# A nanobody at the surface of RusA

The nanobody covers a patch of the gammaproteobacterial crossover junction endodeoxyribonuclease RusA formed by a helical face and neighbouring strands and loops. Every structure and outcome described here is computed by a predictive model, not measured in a laboratory.

Target sequence: MYRLVLPFPPSNNTYYRHVDNKVVLSKKGRLYKADVAKVLESYGYARLMIDKPVICRLELYRPDKKKKWDSDNYFKGVYDSLSHAGFWVDDHLVVESQARKMEPDGLGRVVVNVDYDMGNTF

Starting nanobody: QVQLVESGGGLVQAGDSLRLSCAASGRTYLLQAMAWFRQAPGKEREFVAAIDLFDGSTYYADSVRGRFTISKDNAKNTVNLRMNSLKSEDTAIYYCAAGLPIIEDVDGMRKKMDYWGQGTQVTVSS

Computed backbone of the complex, before any changes:
Amino acid sequence: MYRLVLPFPPSNNTYYRHVDNKVVLSKKGRLYKADVAKVLESYGYARLMIDKPVICRLELYRPDKKKKWDSDNYFKGVYDSLSHAGFWVDDHLVVESQARKMEPDGLGRVVVNVDYDMGNTF
Amino acid sequence: QVQLVESGGGLVQAGDSLRLSCAASGRTYLLQAMAWFRQAPGKEREFVAAIDLFDGSTYYADSVRGRFTISKDNAKNTVNLRMNSLKSEDTAIYYCAAGLPIIEDVDGMRKKMDYWGQGTQVTVSS
């Protein structure tokens, strides 16, 4: 079981942008990826390279007071950044994804909870 | 990327109180905990107090428990250390530190502090 506190992610539509029929990282996406890598170095998880199926749960604390937003728009930036940082081998290992809106407290962040899958594979 | 600036140090008499402040600026969204360490002349830097910026949990060295109080103001990105009943043994340079989430191990806390202030002198005369 792993618990990480990361900066609040850009949404999927903000993490990537489209250029000439290609999907590339946006400036915000590049910054977020670099920030996550820095945080993982400090946790000591930067070369953990989990290679087994996992369940991933996000607790989303917005930095603002926005009331209308979709909790499922934040997985791609987090998962891509964790893959880049070396937390897991590849995010295809995530067999179950869950996101929960948390009550804002003025501190934008995402808490990432990762558990090994208990053998319920489809 | 993060700058920490301490303030509030000075010369006081034993039994007096003093309040230290640490203001964080820059990419403060990277910070998950803040702490105070101190270093007396000829001694190693030692842990004093820490606070988790998200859940507010506080941690104290045994030598200061009950006398010192750490608190945070998230709106101002500041952490304060109120020091009561000061002793000559509290004389030191006090450093603000900041970094990742608090773990219960003091040695682990020191390793998790990525950013350090320049320090502020506290001198307690008897």

Numbering is sequential along each chain, not by an antibody scheme. Initially, the binder's CDR1 reaches target V5, P7, D35 and Y43, CDR2 covers target V5, L107 and R109, and CDR3 meets the target helix at K38, S42 and Y43. All mutations are in the binder. Each variant is built on and compared with the best design so far, called the working design.

## The three CDR loops

The first variant combines L53→Y in CDR2 with L100→P in CDR3. L53 grazes target L107, while L100 rests on target S42. The predicted outcome is a loss of affinity. No reliable pose emerges, and neither mutation can be blamed alone.

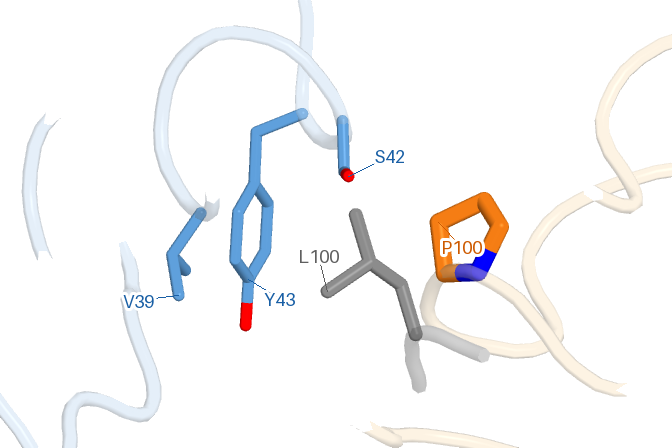
L100→P near target V39, S42 and Y43, with the old side chain gray, the new one orange and target residues blue. Each close-up shows one of several predicted models, with close polar atoms joined by dashes; the text follows the consensus of the predictions, so the two can differ.

F54→L replaces a CDR2 ring lying against target V5, L107 and R109. Interaction with the target is expected to be disfavoured. The variant cannot be placed with confidence, so a loss of aromatic packing is only a conjecture.

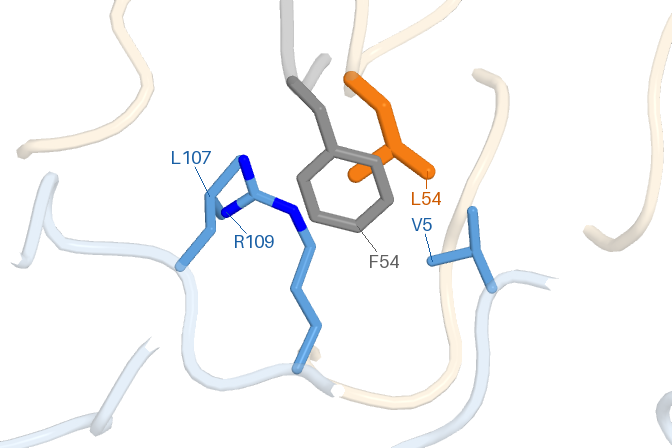
F54→L beside target V5, L107 and R109.

Y29→M is paired with P101→A. In CDR1, Y29 contacts target P7 and hydrogen-bonds to target D35; in CDR3, P101 meets target Y43. Predicted affinity increases greatly, and both mutations enter the working design. M29 has no stable partner, whereas A101 touches target S42 and Y43. Binder Q32 and I102 gain packing against target Y43, and binder L100 against target K38, although binder K112 loses its hydrogen bond to the target S42 backbone. Removing proline may let CDR3 settle, but the mutations' effects are not separated.

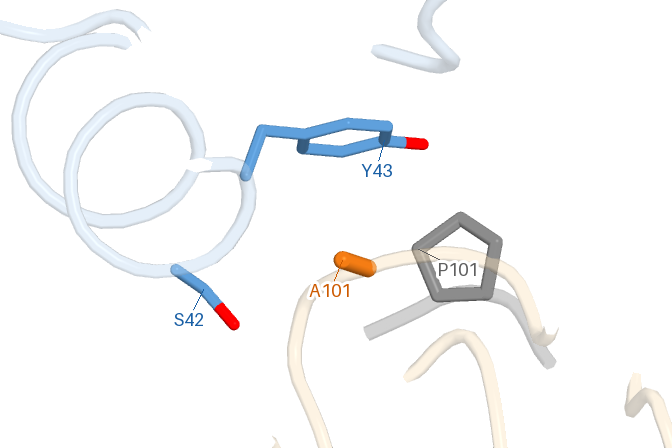
P101→A beside target S42 and Y43, with the old binder laid onto the new pose.

F54→L is now made in this background, where the ring still covers target V5, L107 and R109. The variant is modelled as a far worse binder than the working design. Leucine keeps target V5 and R109 but loses L107, suggesting that it is too small to span the patch.

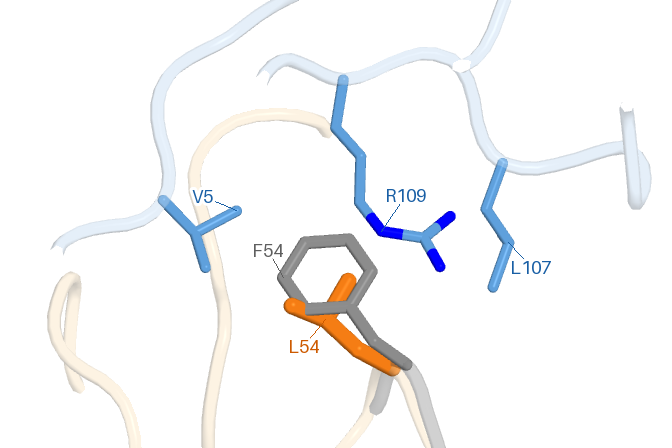
F54→L with target V5, L107 and R109.

## CDR3 and position 32, around target S42 and Y43

I102→G removes a CDR3 side chain that contacts target V5 and Y43, at a position whose backbone hydrogen-bonds to that tyrosine. Predicted binding is essentially unchanged, and I102 stays. Glycine only brushes target Y43, but binder K76 now meets target L107 and the binder A101 backbone bonds to target S42, perhaps compensating.

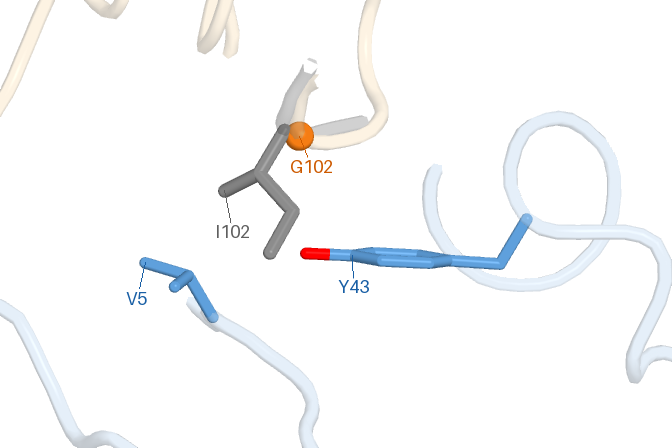
I102→G near target V5 and Y43.

Q32→N shortens a CDR1 residue that lies against target V5 and Y43, hydrogen-bonding to the valine's backbone and to the tyrosine. The computed result is a loss of affinity. Asparagine retains the interactions with target V5 but none with Y43, probably for lack of reach. The backbones of binder M29 and L31 gain bonds to target R109, and binder F54 trades target L107 for Y61, apparently without making up the loss.

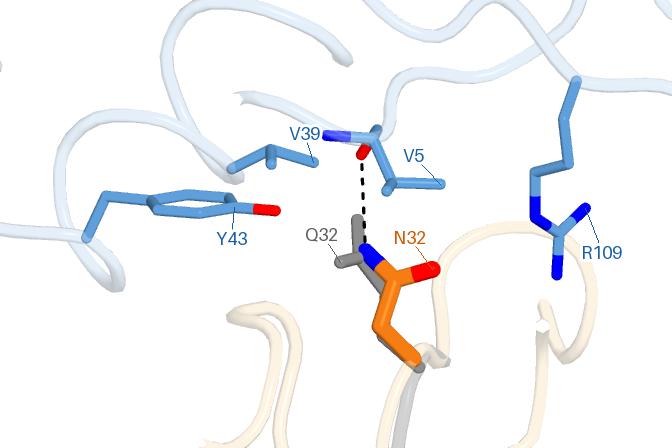
Q32→N among target V5, V39, Y43 and R109.

D114→Y replaces a CDR3 carboxylate that hydrogen-bonds to target S42. Interaction is predicted to be favoured, and Y114 is carried forward. The tyrosine only skims target K38 and S42, so the contacts do not readily explain the gain. One possibility is that a neutral ring is cheaper than a carboxylate to shield from water.

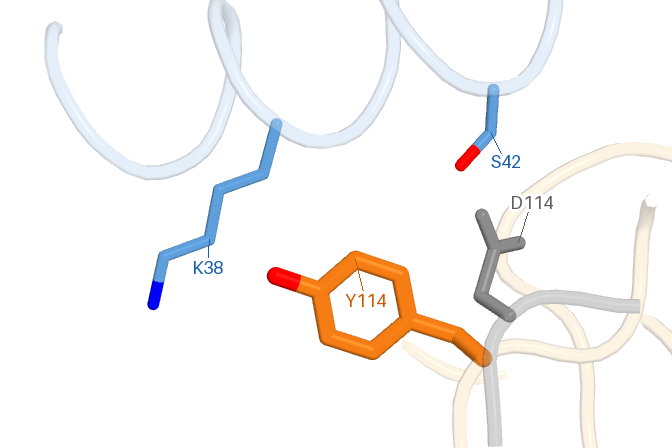
D114→Y beside target K38 and S42.

R110→E reverses the charge of a CDR3 residue with no persistent target contact. Modelled affinity is maintained, and the working design keeps R110. Glutamate likewise finds no partner, consistent with a position outside the interface.

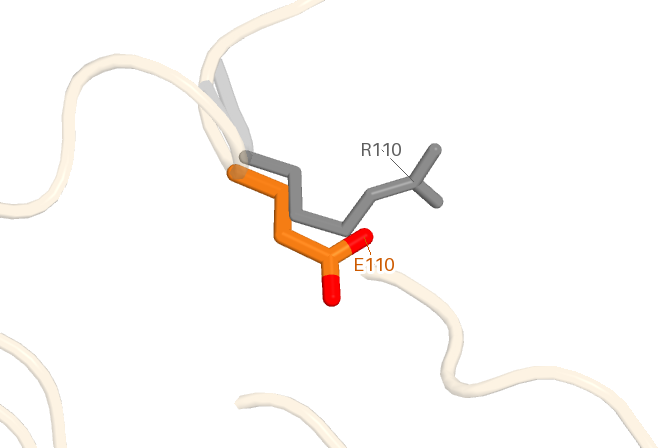
R110→E, with no target residue close enough to be drawn.

With Y114 present, Q32→N again alters the glutamine that bridges target V5 and Y43. This variant is predicted to be a much worse binder. Asparagine holds target V5 and bonds to target R109, as does the binder L31 backbone, while binder F54 adds target Y61 and V111. However, target Y43 loses both its contacts with position 32 and its hydrogen bond to the binder I102 backbone, which may explain the steep decline.

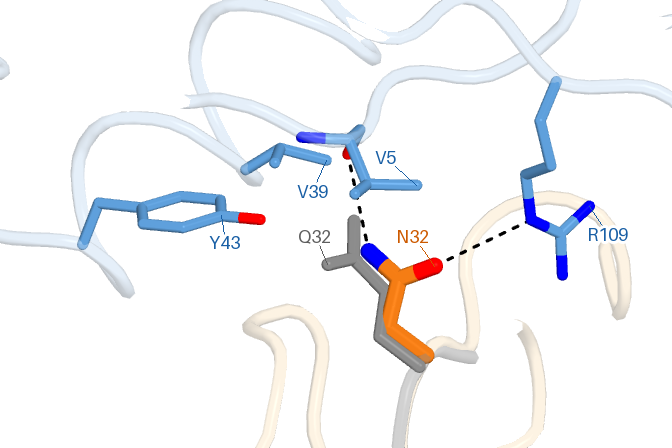
Q32→N in the Y114 background, with target V5, V39, Y43 and R109.

## The target helix around D35 and K38

R27→P replaces a CDR1 arginine that leans on target L31 and forms a salt bridge with target D35. Binding is reduced in the prediction. Proline makes no lasting contact; binder L30 picks up target P7, and binder K76 replaces N74 against target L107. Loss of the charge pair is a likely cause.

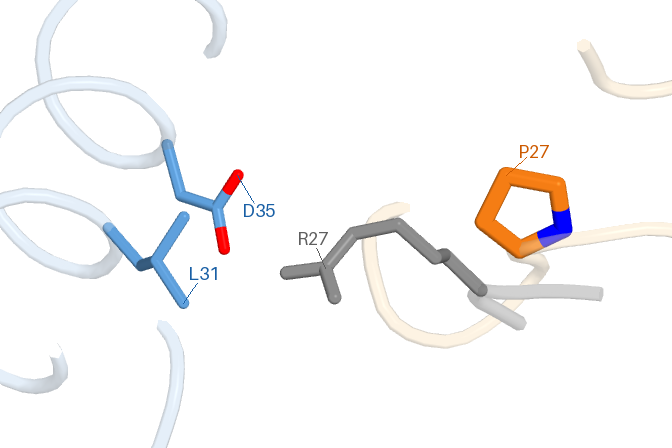
R27→P near target L31 and D35.

L30→I moves the branch point of a CDR1 side chain resting on target D35. The predicted outcome is a gain of affinity, and I30 joins the working design. Isoleucine keeps target D35 and adds K38 and V39, while binder L100 also reaches target V39. Branching nearer the backbone appears to fit this helical face more closely.

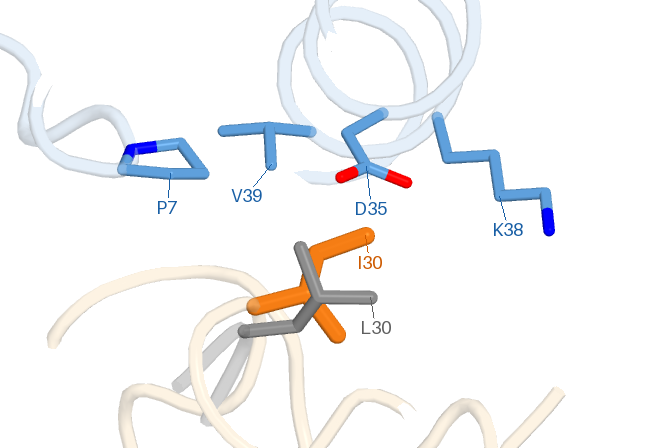
L30→I among target P7, D35, K38 and V39.

Y114→S and Y115→I remove adjacent CDR3 rings, the first lying against target K38 and the second just grazing it. Interaction is expected to be disfavoured. S114 scarcely reaches target S42, and I115 has no stable partner. Binder M29 gains target P7, but binder I30 loses target K38 and V39. Thinner coverage of the helix may be responsible, though neither mutation is isolated.

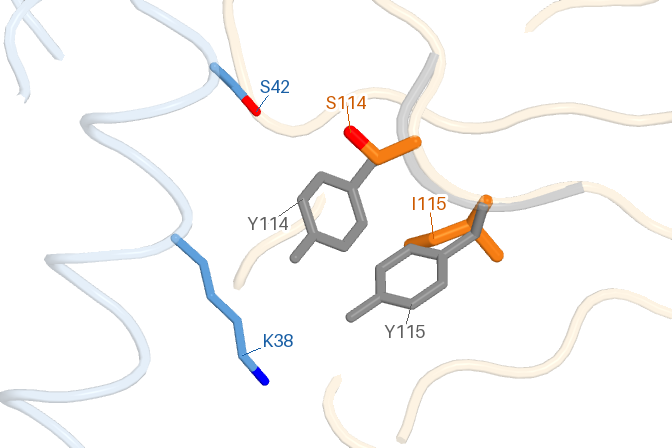
Y114→S and Y115→I near target K38 and S42.

## The target strands around V5 and R109

F54→W enlarges the ring that covers target V5, L107 and R109. Computed affinity decreases sharply. Tryptophan retains these partners, yet binder I30 loses target K38 and V39. The extra bulk may disturb how the nanobody sits on the neighbouring helix.

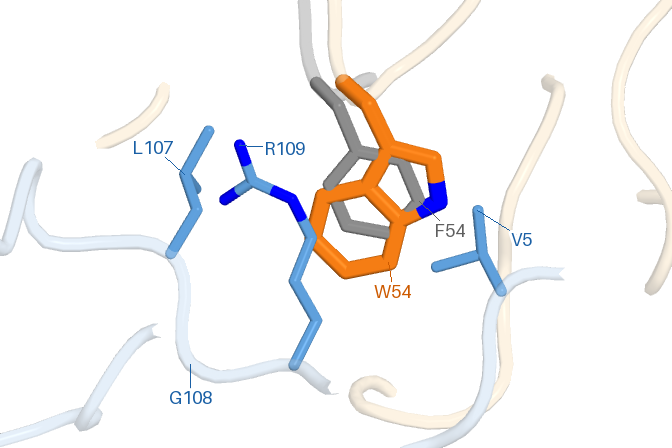
F54→W beside target V5, L107, G108 and R109.

Q32→R with F54→L changes both the bridge between target V5 and Y43 and the ring over target V5, L107 and R109. The variant is modelled as a far poorer binder. R32 only brushes the glutamine's partners, and L54 misses target V5. Binder I30 also loses packing against target K38 and V39, and binder I102 against target Y43. Leucine was unfavourable alone in earlier backgrounds, so arginine's share is uncertain.

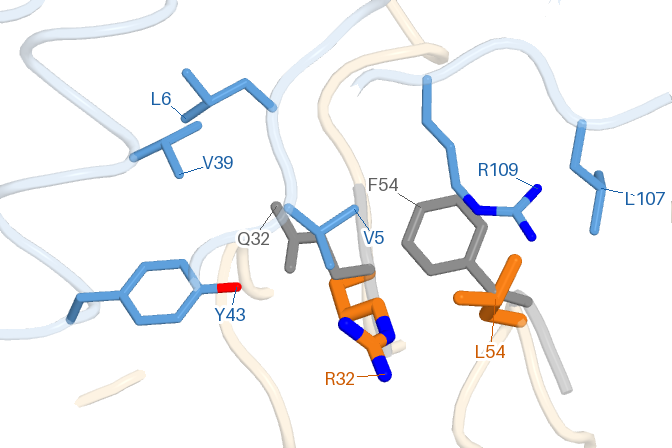
Q32→R and F54→L among target V5, V39, Y43, L107 and R109.

## CDR1 and CDR3 along the helix

R27→Y and I30→K alter the arginine on target L31 and D35 and the isoleucine on target D35, K38 and V39. Predicted binding is greatly reduced. No dependable pose is obtained, so the lost salt bridge and repulsion between the new lysine and target K38 remain tentative explanations.

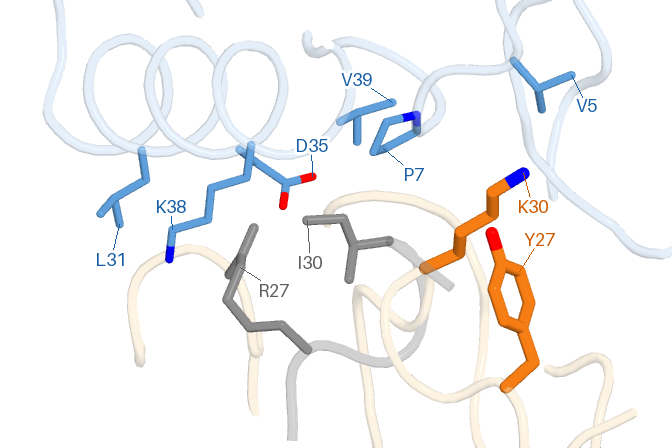
R27→Y and I30→K near target L31, D35, K38 and V39.

L100→W puts an indole where a CDR3 leucine nestles against target K38 and V39. The computed outcome is a large loss of affinity. The binder's placement becomes uncertain, possibly because tryptophan is too bulky for the space against the helix.

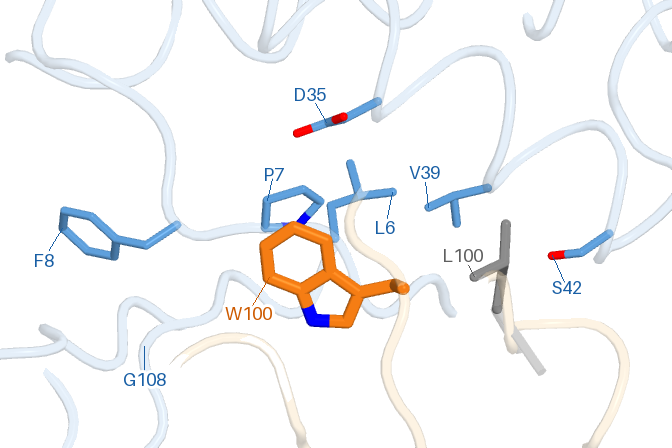
L100→W with target residues including P7, D35, V39 and S42.

R27→Y is combined with Y114→L, changing the arginine on target L31 and D35 and the ring on target K38. Interaction is predicted to be strongly disfavoured. The pose shifts: Y27 touches target D35 without a salt bridge, L114 skims target S42, and binder I30 loses target K38. Loss of the charge pair would fit every replacement of R27, although position 114 may also contribute.

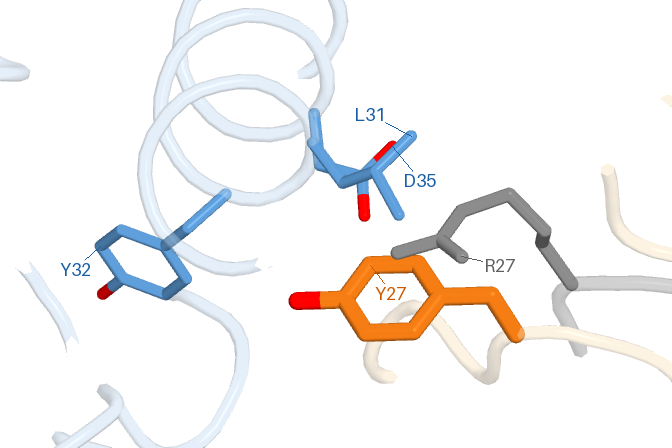
R27→Y beside target L31, Y32 and D35.

## The interface as a whole

The best design carries Y29→M, L30→I, P101→A and D114→Y. It is predicted to bind far better than the starting nanobody, with a confidently modelled interface.

Final nanobody: QVQLVESGGGLVQAGDSLRLSCAASGRTMILQAMAWFRQAPGKEREFVAAIDLFDGSTYYADSVRGRFTISKDNAKNTVNLRMNSLKSEDTAIYYCAAGLAIIEDVDGMRKKMYYWGQGTQVTVSS

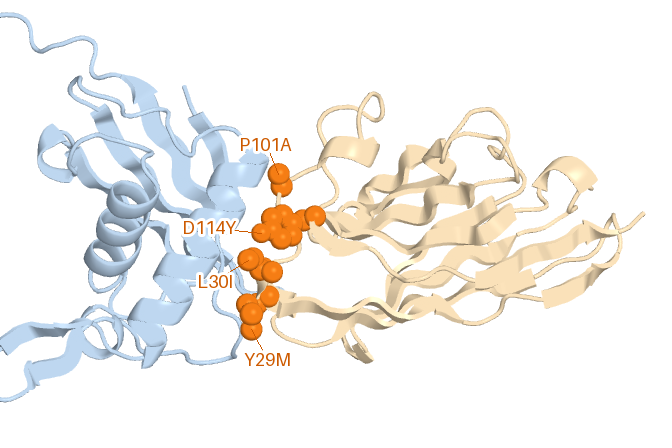
The final complex, with the target pale blue, the binder pale orange and side chains that differ from the start as orange spheres.

Along the target helix, the predictions favour a positive charge at binder position 27 to pair with target D35, and aliphatic side chains, binder I30 and L100, against target K38 and V39. They prefer tyrosine to aspartate at 114, and a small alanine at 101 when accompanied by M29. Toward the strands, they favour glutamine at 32, long enough to link the target V5 backbone to Y43, and phenylalanine at 54 across target V5, L107 and R109, with binder framework N74 also touching target L107.

Binder positions 102 and 110 tolerate the substitutions tried. The predictions argue against shortening Q32, exchanging F54 for leucine or tryptophan, placing tryptophan at 100, or giving up the charge at 27.